The target was methionine--tRNA ligase.

Target sequence: MENNSAAAPSTTTEPTEVSAASSPVEEKTTITFDDFVKVELVVGQILEAEAVAGSEKLLKLRVDLGAERGERQILAGIAKHYPADEVIGRKIVVVANLKPRKMMGMLSEGMLLAASNSAGGLELINPGTTPAPGTRVS

Starting minibinder sequence: MRRFLFEIKGEKYYLFEDKKGNRVVEIWENGKVIKRFETELDAEDAAEFLFVPGQDGEPLTSKELEKFGFKEVPLQ

Structure prediction before any mutation:
């Protein structure tokens, strides 16, 4: 169990190496395949991008998710690593079935995927050049 | 009871409801609470509103968090 106590802020216990046995360490969380398929991952293509006034973190993106899903506005915390003009035209991977959210007065209708790299930077997940916007990712 | 939300660059984000019914987010680093925020958001919105602007792994400032509906409270 990864949560040991909710009582005291000075006592946060994660699993320790106290075990003398060489028993395997449990994964934090595992999911079933049925859980995985609930997430709709889709190829998107960035059509427009601009900085968000008042935020050094956010780009506002207009993203083509294909004919069936249409174009969407997506806010992404990537501005410090990607100038707005650098991302236009890129294909990305989008979580397409998140509940729309209003952030800083702007609607966000999905979430792109990005990965930290070993140099402390950030890299957008690239689905390649061939898949069309709207293609399911799995 | 603290609900784990996510971790970015060694900072773990938790949400819980305090005795007064306030929703509180805590940020933990190296086993210690380093920041606390109150929010009117439910857990799903709070997690997303913290995660999205923090995707680059650089922590949000208190001023930035306030723009997303979080109010910093003193550490005890």
């Amino acid at each position: 169990m990864e949560n040991n106590s909710a009582a005291a802020p000075s006592t946060t216990t994660e699993p320790t190496e106290v075990s003398a046995a060489s028993s395997p360490v449990e994964e934090k969380t595992t999911i079933t395949f049925d859980d995985f398929v609930k997430v709709e991952l889709v190829v998107g293509q960035i059509l427009e991008a601009e900085a968000v006034a008042g935020s050094e973190k956010l780009l506002k993106l207009r993203v083509d998710l294909g004919a069936e899903r249409g174009e969407r506005q997506i806010l992404a915390g990537i501005a410090k690593h990607y100038p707005a003009d650098e991302v236009i035209g890129r294909k990305i991977v989008v979580v397409a079935n998140l509940k729309p959210r209003k952030m800083m007065g702007m609607l966000s209708e999905g979430m792109l995927l990005a990965a930290s790299n070993s140099a402390g930077g950030l890299e957008l997940i690239n689905p390649g050049t061939t898949p069309a916007p709207g293609t399911r990712v799995s | 009871m603290r609900r784990f939300l996510f971790e970015i660059k060694g900072e773990k984000y938790y949400l819980f409801e305090d005795k007064k019914g306030n929703r509180v987010v805590e940020i933990w680093e190296n086993g210690k609470v380093i920041k606390r925020f109150e929010t009117e958001l439910d857990a799903e919105d709070a997690a997303e509103f913290l995660f999205v602007p923090g995707q680059d792994g650089e922590p949000l400032t208190s001023k930035e968090l306030e723009k997303f509906g979080f109010k910093e409270v003193p550490l005890q």

All structures and effects on binding were predicted from computer-generated interfaces, and none was measured.

The first variant carried Arg36→Tyr in strand 4 of the binder, where the arginine had no persistent contact with the target. Predicted binding was greatly improved, and this variant became the parent. Tyr36 made no lasting contact either, but the binder repositioned, bringing its Trp28 against target Ser23 and its Pro53 backbone into a hydrogen bond with target Lys57. The benefit was presumably indirect.

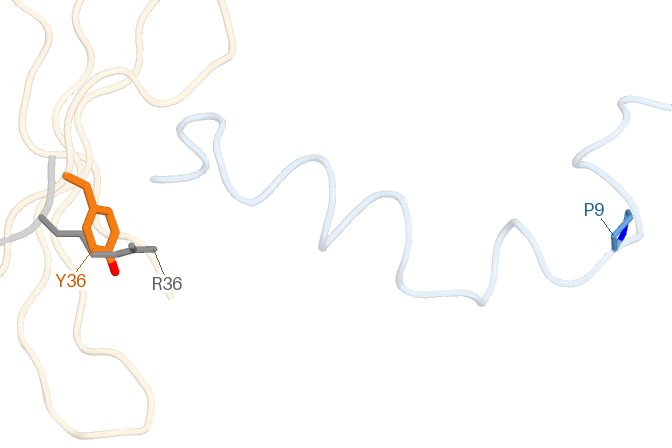
Arg36→Tyr with target Pro9, showing the old side chain in gray, the new one in orange and the target in blue. The close-ups each come from a single predicted structure, whose polar contacts are dashed; the text follows the consensus of the predictions, so the two can differ.

Asp56→Asn/Glu58→Asp altered a binder loop in which Asp56 formed a salt bridge with target Lys57 and touched target His81, while the Glu58 backbone hydrogen-bonded to that lysine. The pair was predicted to be strongly deleterious. The binder could not be placed reliably. Losing the charge at position 56 was a plausible cause, although the edits were not separated.

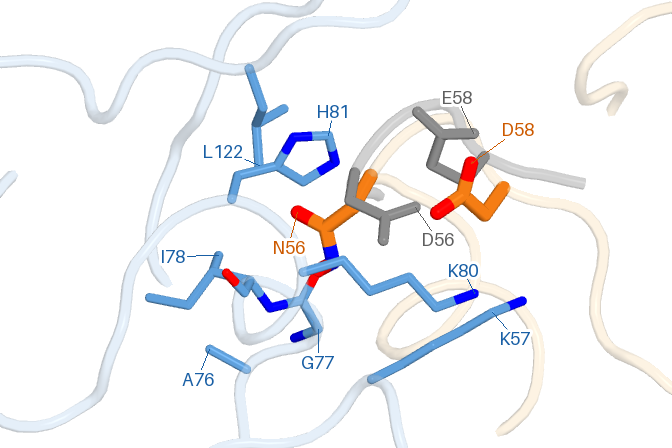
Asp56→Asn/Glu58→Asp with target residues including Lys57, Gly77 and His81.

In binder helix 2, Glu64→Tyr replaced an acid that lay against target Lys57 and paired with target Lys80, close to the like charge of target Glu56. Predicted binding was sharply reduced. No dependable binding mode emerged, suggesting that attraction to the lysines mattered more than repulsion from the glutamate.

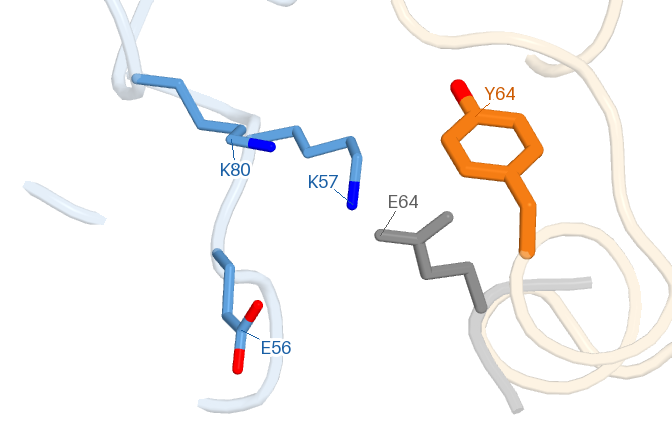
Glu64→Tyr with target Glu56, Lys57 and Lys80.

Glu44→Arg reversed the charge of a residue in binder helix 1 that formed a salt bridge with target Arg101. The modelled interface deteriorated markedly. The new arginine only grazed Arg101, and the binder moved, losing the packing of its Trp28 against target Ser23 and its Glu48 against Arg101. Repulsion between the arginines was probably responsible.

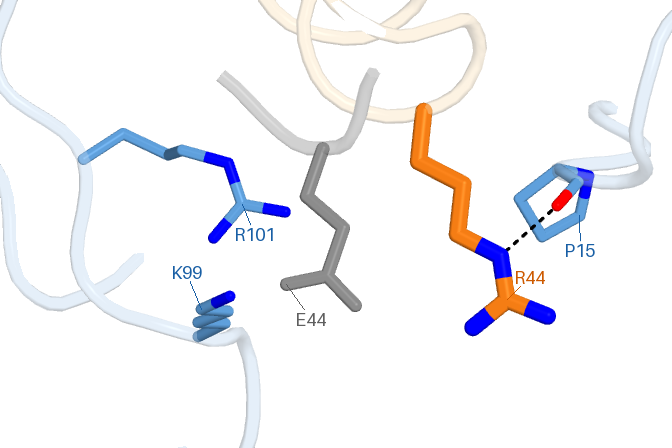
Glu44→Arg with target Pro15, Lys99 and Arg101.

Phe4→Lys changed a residue in binder strand 1 that had no stable contact with the target. The edit was predicted to weaken binding severely. The binder's placement became uncertain, which no direct contact explained; a charge here may have disturbed hydrophobic packing within its own fold.

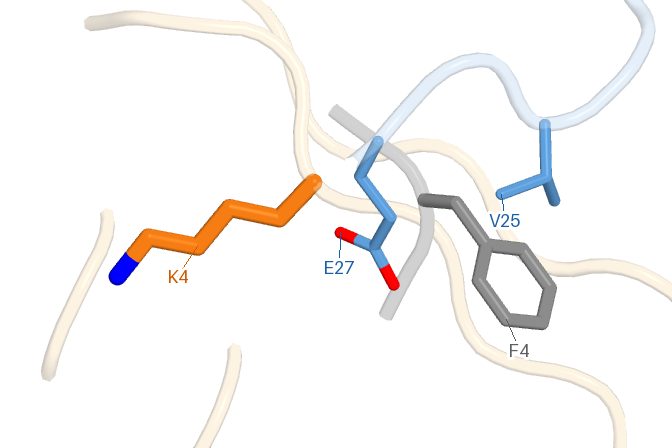
Phe4→Lys, superimposed on the parent's pose, with target Val25 and Glu27.

Pro53→Leu lay in binder helix 1, where the proline backbone hydrogen-bonded to target Lys57. The edit was predicted to boost binding and joined Tyr36 in the parent. Leu53 kept the hydrogen bond and added packing against target Leu58, probably supplying hydrophobic contact beyond the reach of proline. As the binder shifted, its Asp42 replaced its Glu44 as a salt-bridge partner of target Arg101, and its Glu48 met target Met103.

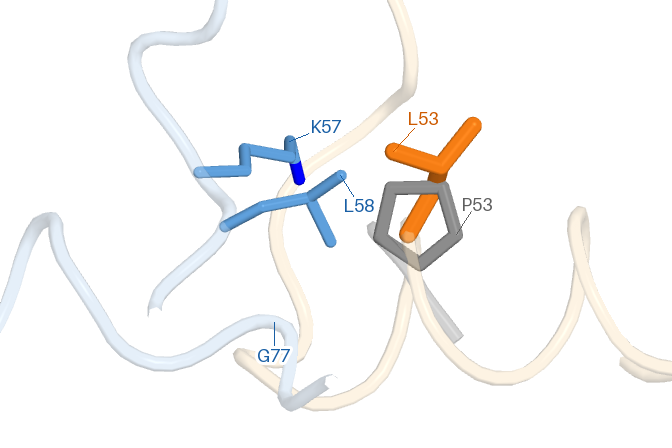
Pro53→Leu with target Lys57, Leu58 and Gly77.

Lys12→Asn/Phe49→Tyr combined edits in binder strand 2 and helix 1. Lys12 had formed a salt bridge with target Glu26, and Phe49 had rested against target Leu58, Met103 and Met104. Predicted binding was essentially unchanged, and the parent was retained. Asn12 had no regular partner, while Tyr49 touched target Lys102 and Met103 and hydrogen-bonded to the Lys102 backbone. Either both edits mattered little or their effects cancelled.

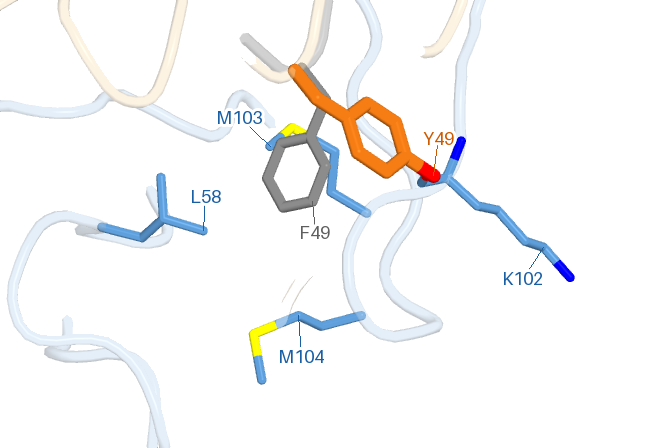
Phe49→Tyr with target Leu58, Lys102, Met103 and Met104.

Asp42→Ile/Glu58→Tyr replaced acids in the binder's loops, the former paired with target Arg101 and the latter hydrogen-bonded through its backbone to target Lys57. Together they were predicted to diminish binding. Ile42 scarcely reached the arginine, whereas Tyr58 preserved the backbone bond, touched target His81 and hydrogen-bonded to the backbone of target Gly120. Removing negative charge near basic target residues may have outweighed these additions, but neither edit was tested alone.

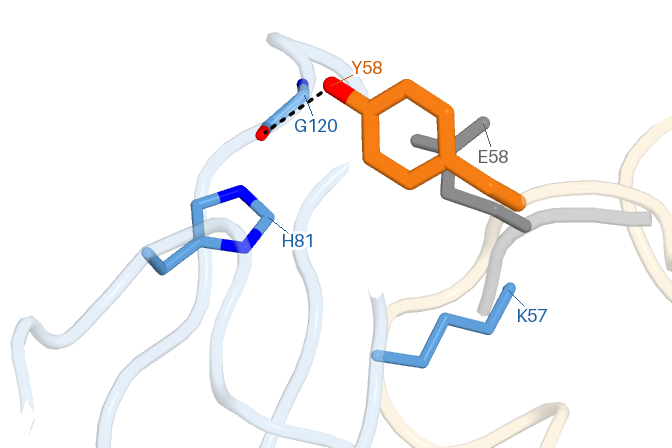
Glu58→Tyr with target Lys57, His81 and Gly120.

Phe49→Thr removed the binder ring that contacted target Leu58, Met103 and Met104. The edit was predicted to be neutral and was not adopted. Thr49 only brushed target Lys102 and Met103, and in the adjusted pose binder Lys67 lay against target Gly54. Despite its hydrophobic contacts, the ring appeared dispensable.

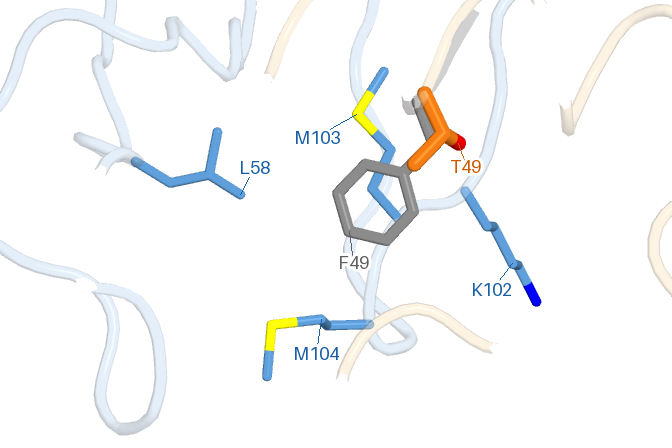
Phe49→Thr with target Leu58, Lys102, Met103 and Met104.

Glu48→Trp replaced a residue in binder helix 1 that formed a salt bridge with target Arg101 and also lay against target Met103 and Met111. The modelled interface was about as favorable as before, so the parent stayed. Trp48 touched the same residues and target Ser108, but the binder moved and its Val52 lost a backbone hydrogen bond to target Gly77. Broader packing may have just offset the lost polar interactions.

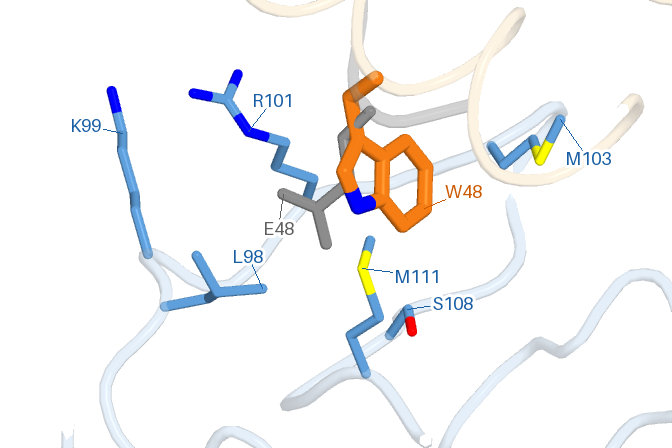
Glu48→Trp with target residues including Arg101, Met103, Ser108 and Met111.

Val52→Trp enlarged a residue in binder helix 1 that sat against target Ala76 and Met103 and shared a backbone hydrogen bond with target Gly77. A large reduction in binding was predicted. Trp52 reached target Leu75, Met103, Ser108 and Met111 but gave up Ala76 and Gly77. The indole was probably too bulky for the close fit that valine allowed.

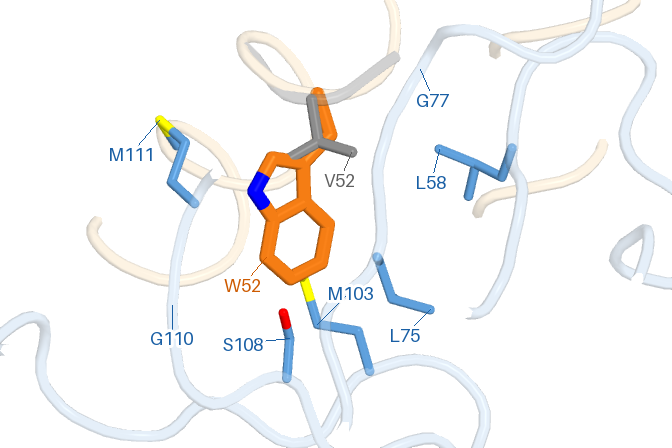
Val52→Trp with target residues including Leu75, Gly77, Met103 and Met111.

In binder helix 2, Lys67→Leu removed a side chain that hydrogen-bonded to the backbone of target Gly54. Predicted binding stayed about level, and the edit was not kept. Leu67 rested against target Gly54 and Ser55, while binder Glu64 gained a hydrogen bond to the backbone of target Glu56. Polar and nonpolar contact seemed interchangeable at position 67.

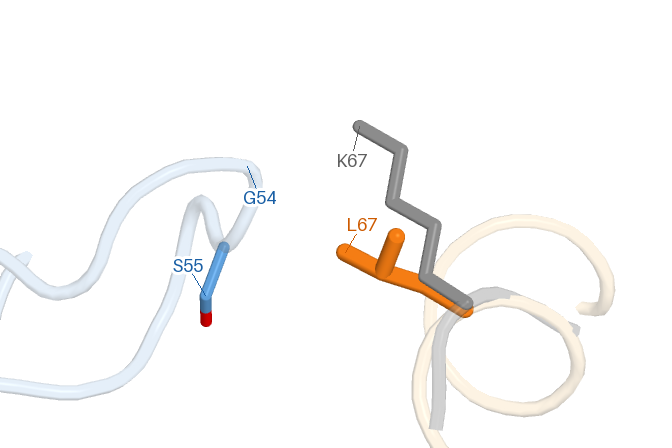
Lys67→Leu with target Gly54 and Ser55.

Glu48→Asn/Asp56→Tyr exchanged the binder acids paired with target Arg101 and Lys57, respectively. Glu48 had also touched target Met103 and Met111, and Asp56 had shared a backbone hydrogen bond with target Gly77. The modelled interface deteriorated severely. No reliable arrangement of the complex was obtained. Loss of charge pairing at both sites was a likely reason, though the share of each edit was unresolved.

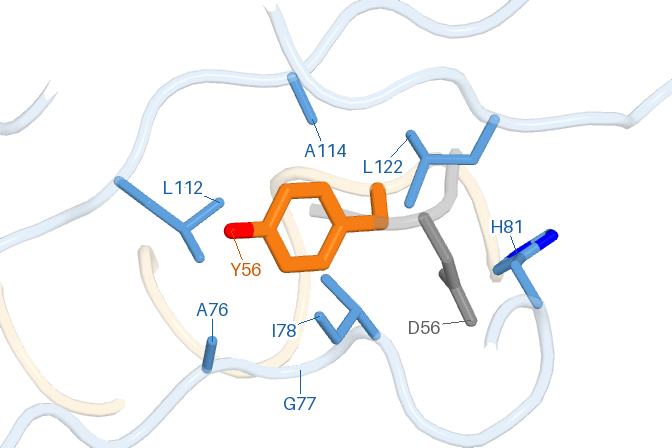
Asp56→Tyr with target residues including Gly77, Ile78 and His81.

Phe49→Leu put an aliphatic side chain in place of the binder ring lying against target Leu58, Met103 and Met104. No appreciable change in binding was predicted, and the parent was kept. Leu49 contacted only Met103, again suggesting that the ring's wider reach contributed little.

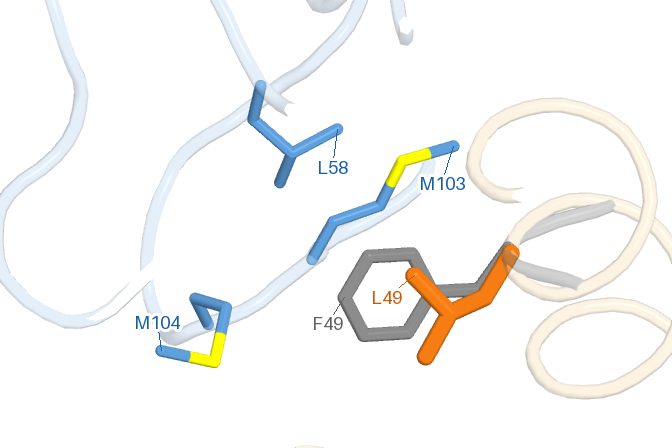
Phe49→Leu with target Leu58, Met103 and Met104.

Phe4→Leu altered the binder's strand 1 phenylalanine, which in this parent touched target Glu26. This edit was predicted to be neutral and was not carried forward. Leu4 had no consistent target contact, and the binder settled differently. Tolerance of leucine but not lysine suggested that the position needed hydrophobic character more than contact with the target.

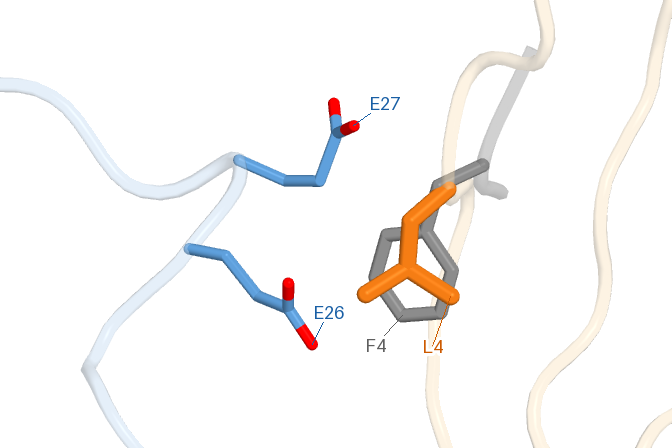
Phe4→Leu with target Glu26 and Glu27.

In Val52→Ile/Glu58→Pro, the original binder residues had made backbone hydrogen bonds to target Gly77 and Lys57, respectively, with the valine also touching target Ala76 and Met103. The combination was predicted to weaken binding greatly. Ile52 retained the packing and added target Met111, but both hydrogen bonds disappeared as the binder shifted. The extra bulk, proline's constraint on the loop, or both could have displaced the backbone.

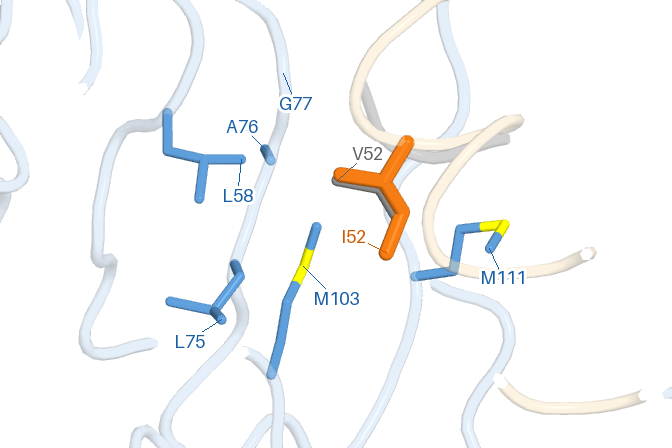
Val52→Ile with target residues including Ala76, Gly77, Met103 and Met111.

Val52→Asn placed a polar group of similar size where the binder's valine met target Ala76 and Met103. Predicted binding was reduced. Asn52 held the backbone hydrogen bond to target Gly77 but lost the packing, and binder Gln55 lost its own bond to that glycine. Backbone bonding alone was apparently insufficient without a fitting nonpolar side chain.

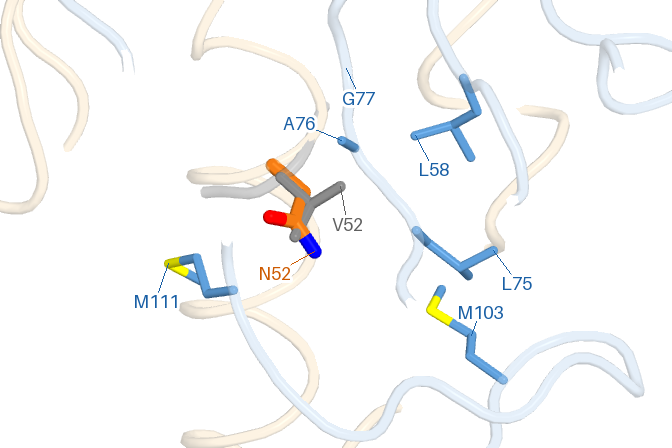
Val52→Asn with target residues including Ala76, Gly77 and Met103.

Glu48→Phe/Phe49→Thr changed neighbors in binder helix 1. Glu48 had contacted target Arg101, Met103 and Met111, and Phe49 had contacted target Leu58, Met103 and Met104. The pair was predicted to strengthen binding, and both edits entered the parent. Phe48 gave up the salt bridge but covered target Arg101, Met103, Ser108 and Met111, while Thr49 touched Met103. Binder Asp45 gained a hydrogen bond to the backbone of target Lys102, although binder Val52 lost its bond to target Gly77. Because Phe49→Thr alone had been neutral, the gain probably came from a phenyl ring suiting the methionine-rich surface, possibly helped by its smaller neighbor.

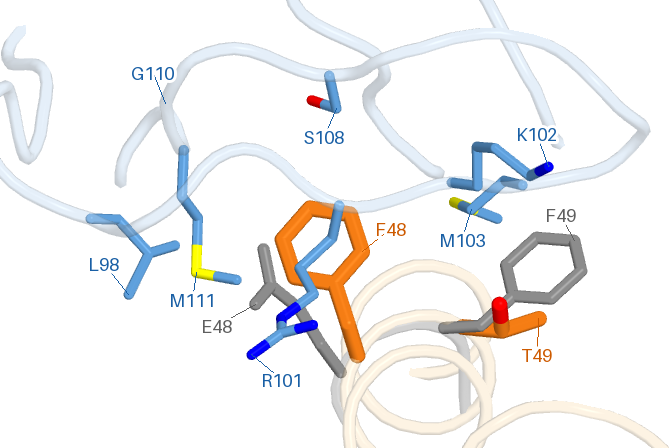
Glu48→Phe/Phe49→Thr with target residues including Arg101, Met103, Ser108 and Met111.

Glu64→Tyr was then applied to this parent, in which binder Glu64 lay against target Lys57 and formed a salt bridge with it. The edit was predicted to be deleterious. Tyr64 hydrogen-bonded to target Glu56 and Lys80 and touched target Glu56 and Lys57, but these contacts apparently did not compensate for the missing charge.

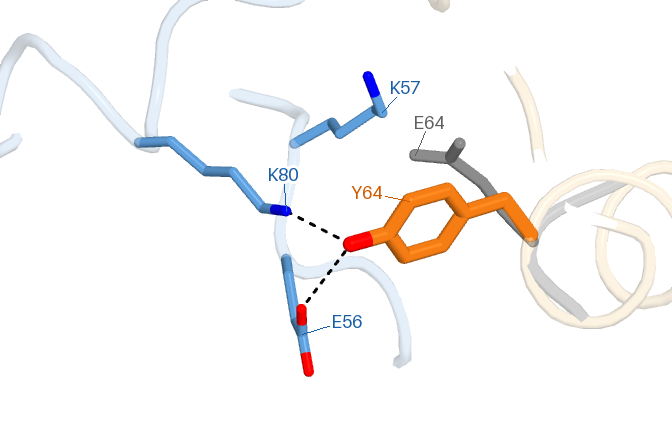
Glu64→Tyr with Glu56, Lys57 and Lys80 of the target.

The best design overall carried Arg36→Tyr/Glu48→Phe/Phe49→Thr/Pro53→Leu. Its predicted binding was greatly improved over that of the starting design, and its interface was modelled with confidence.

Final minibinder sequence: MRRFLFEIKGEKYYLFEDKKGNRVVEIWENGKVIKYFETELDAEDAAFTLFVLGQDGEPLTSKELEKFGFKEVPLQ

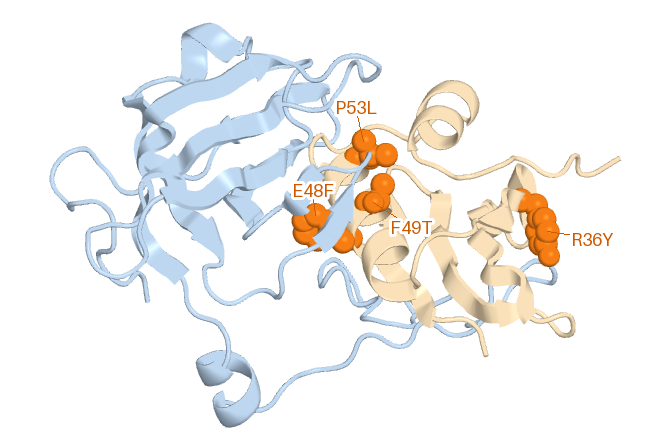
The whole final complex, with the target in pale blue, the binder in pale orange and the side chains that differ from the start as orange spheres.

Taken together, the predictions favored a binder whose helix 1 presented a hydrophobic face to the target surface around Ala76, Met103 and Met111. On the binder, this meant phenylalanine at 48 together with threonine at 49, a compact valine at 52 and leucine at 53, alongside the unedited Phe51 and the hydrogen-bonding Gln55. Binder acids flanked this face, with Asp42, Glu44 and Asp45 near target Arg101, and Asp56 and Glu64 paired with target Lys57, which also hydrogen-bonded to the binder backbone at 53 and 58. Outside this region, the predictions favored tyrosine at binder position 36 and a hydrophobic residue at 4, probably for indirect reasons, while 49 and 67 tolerated the replacements tried.

The predictions disfavored a positive charge at binder position 4 or 44, a bulky or polar residue at 52, and tyrosine in place of Glu64. Every paired edit that altered binder Asp56 or Glu58 also reduced predicted binding, arguing for leaving that loop intact.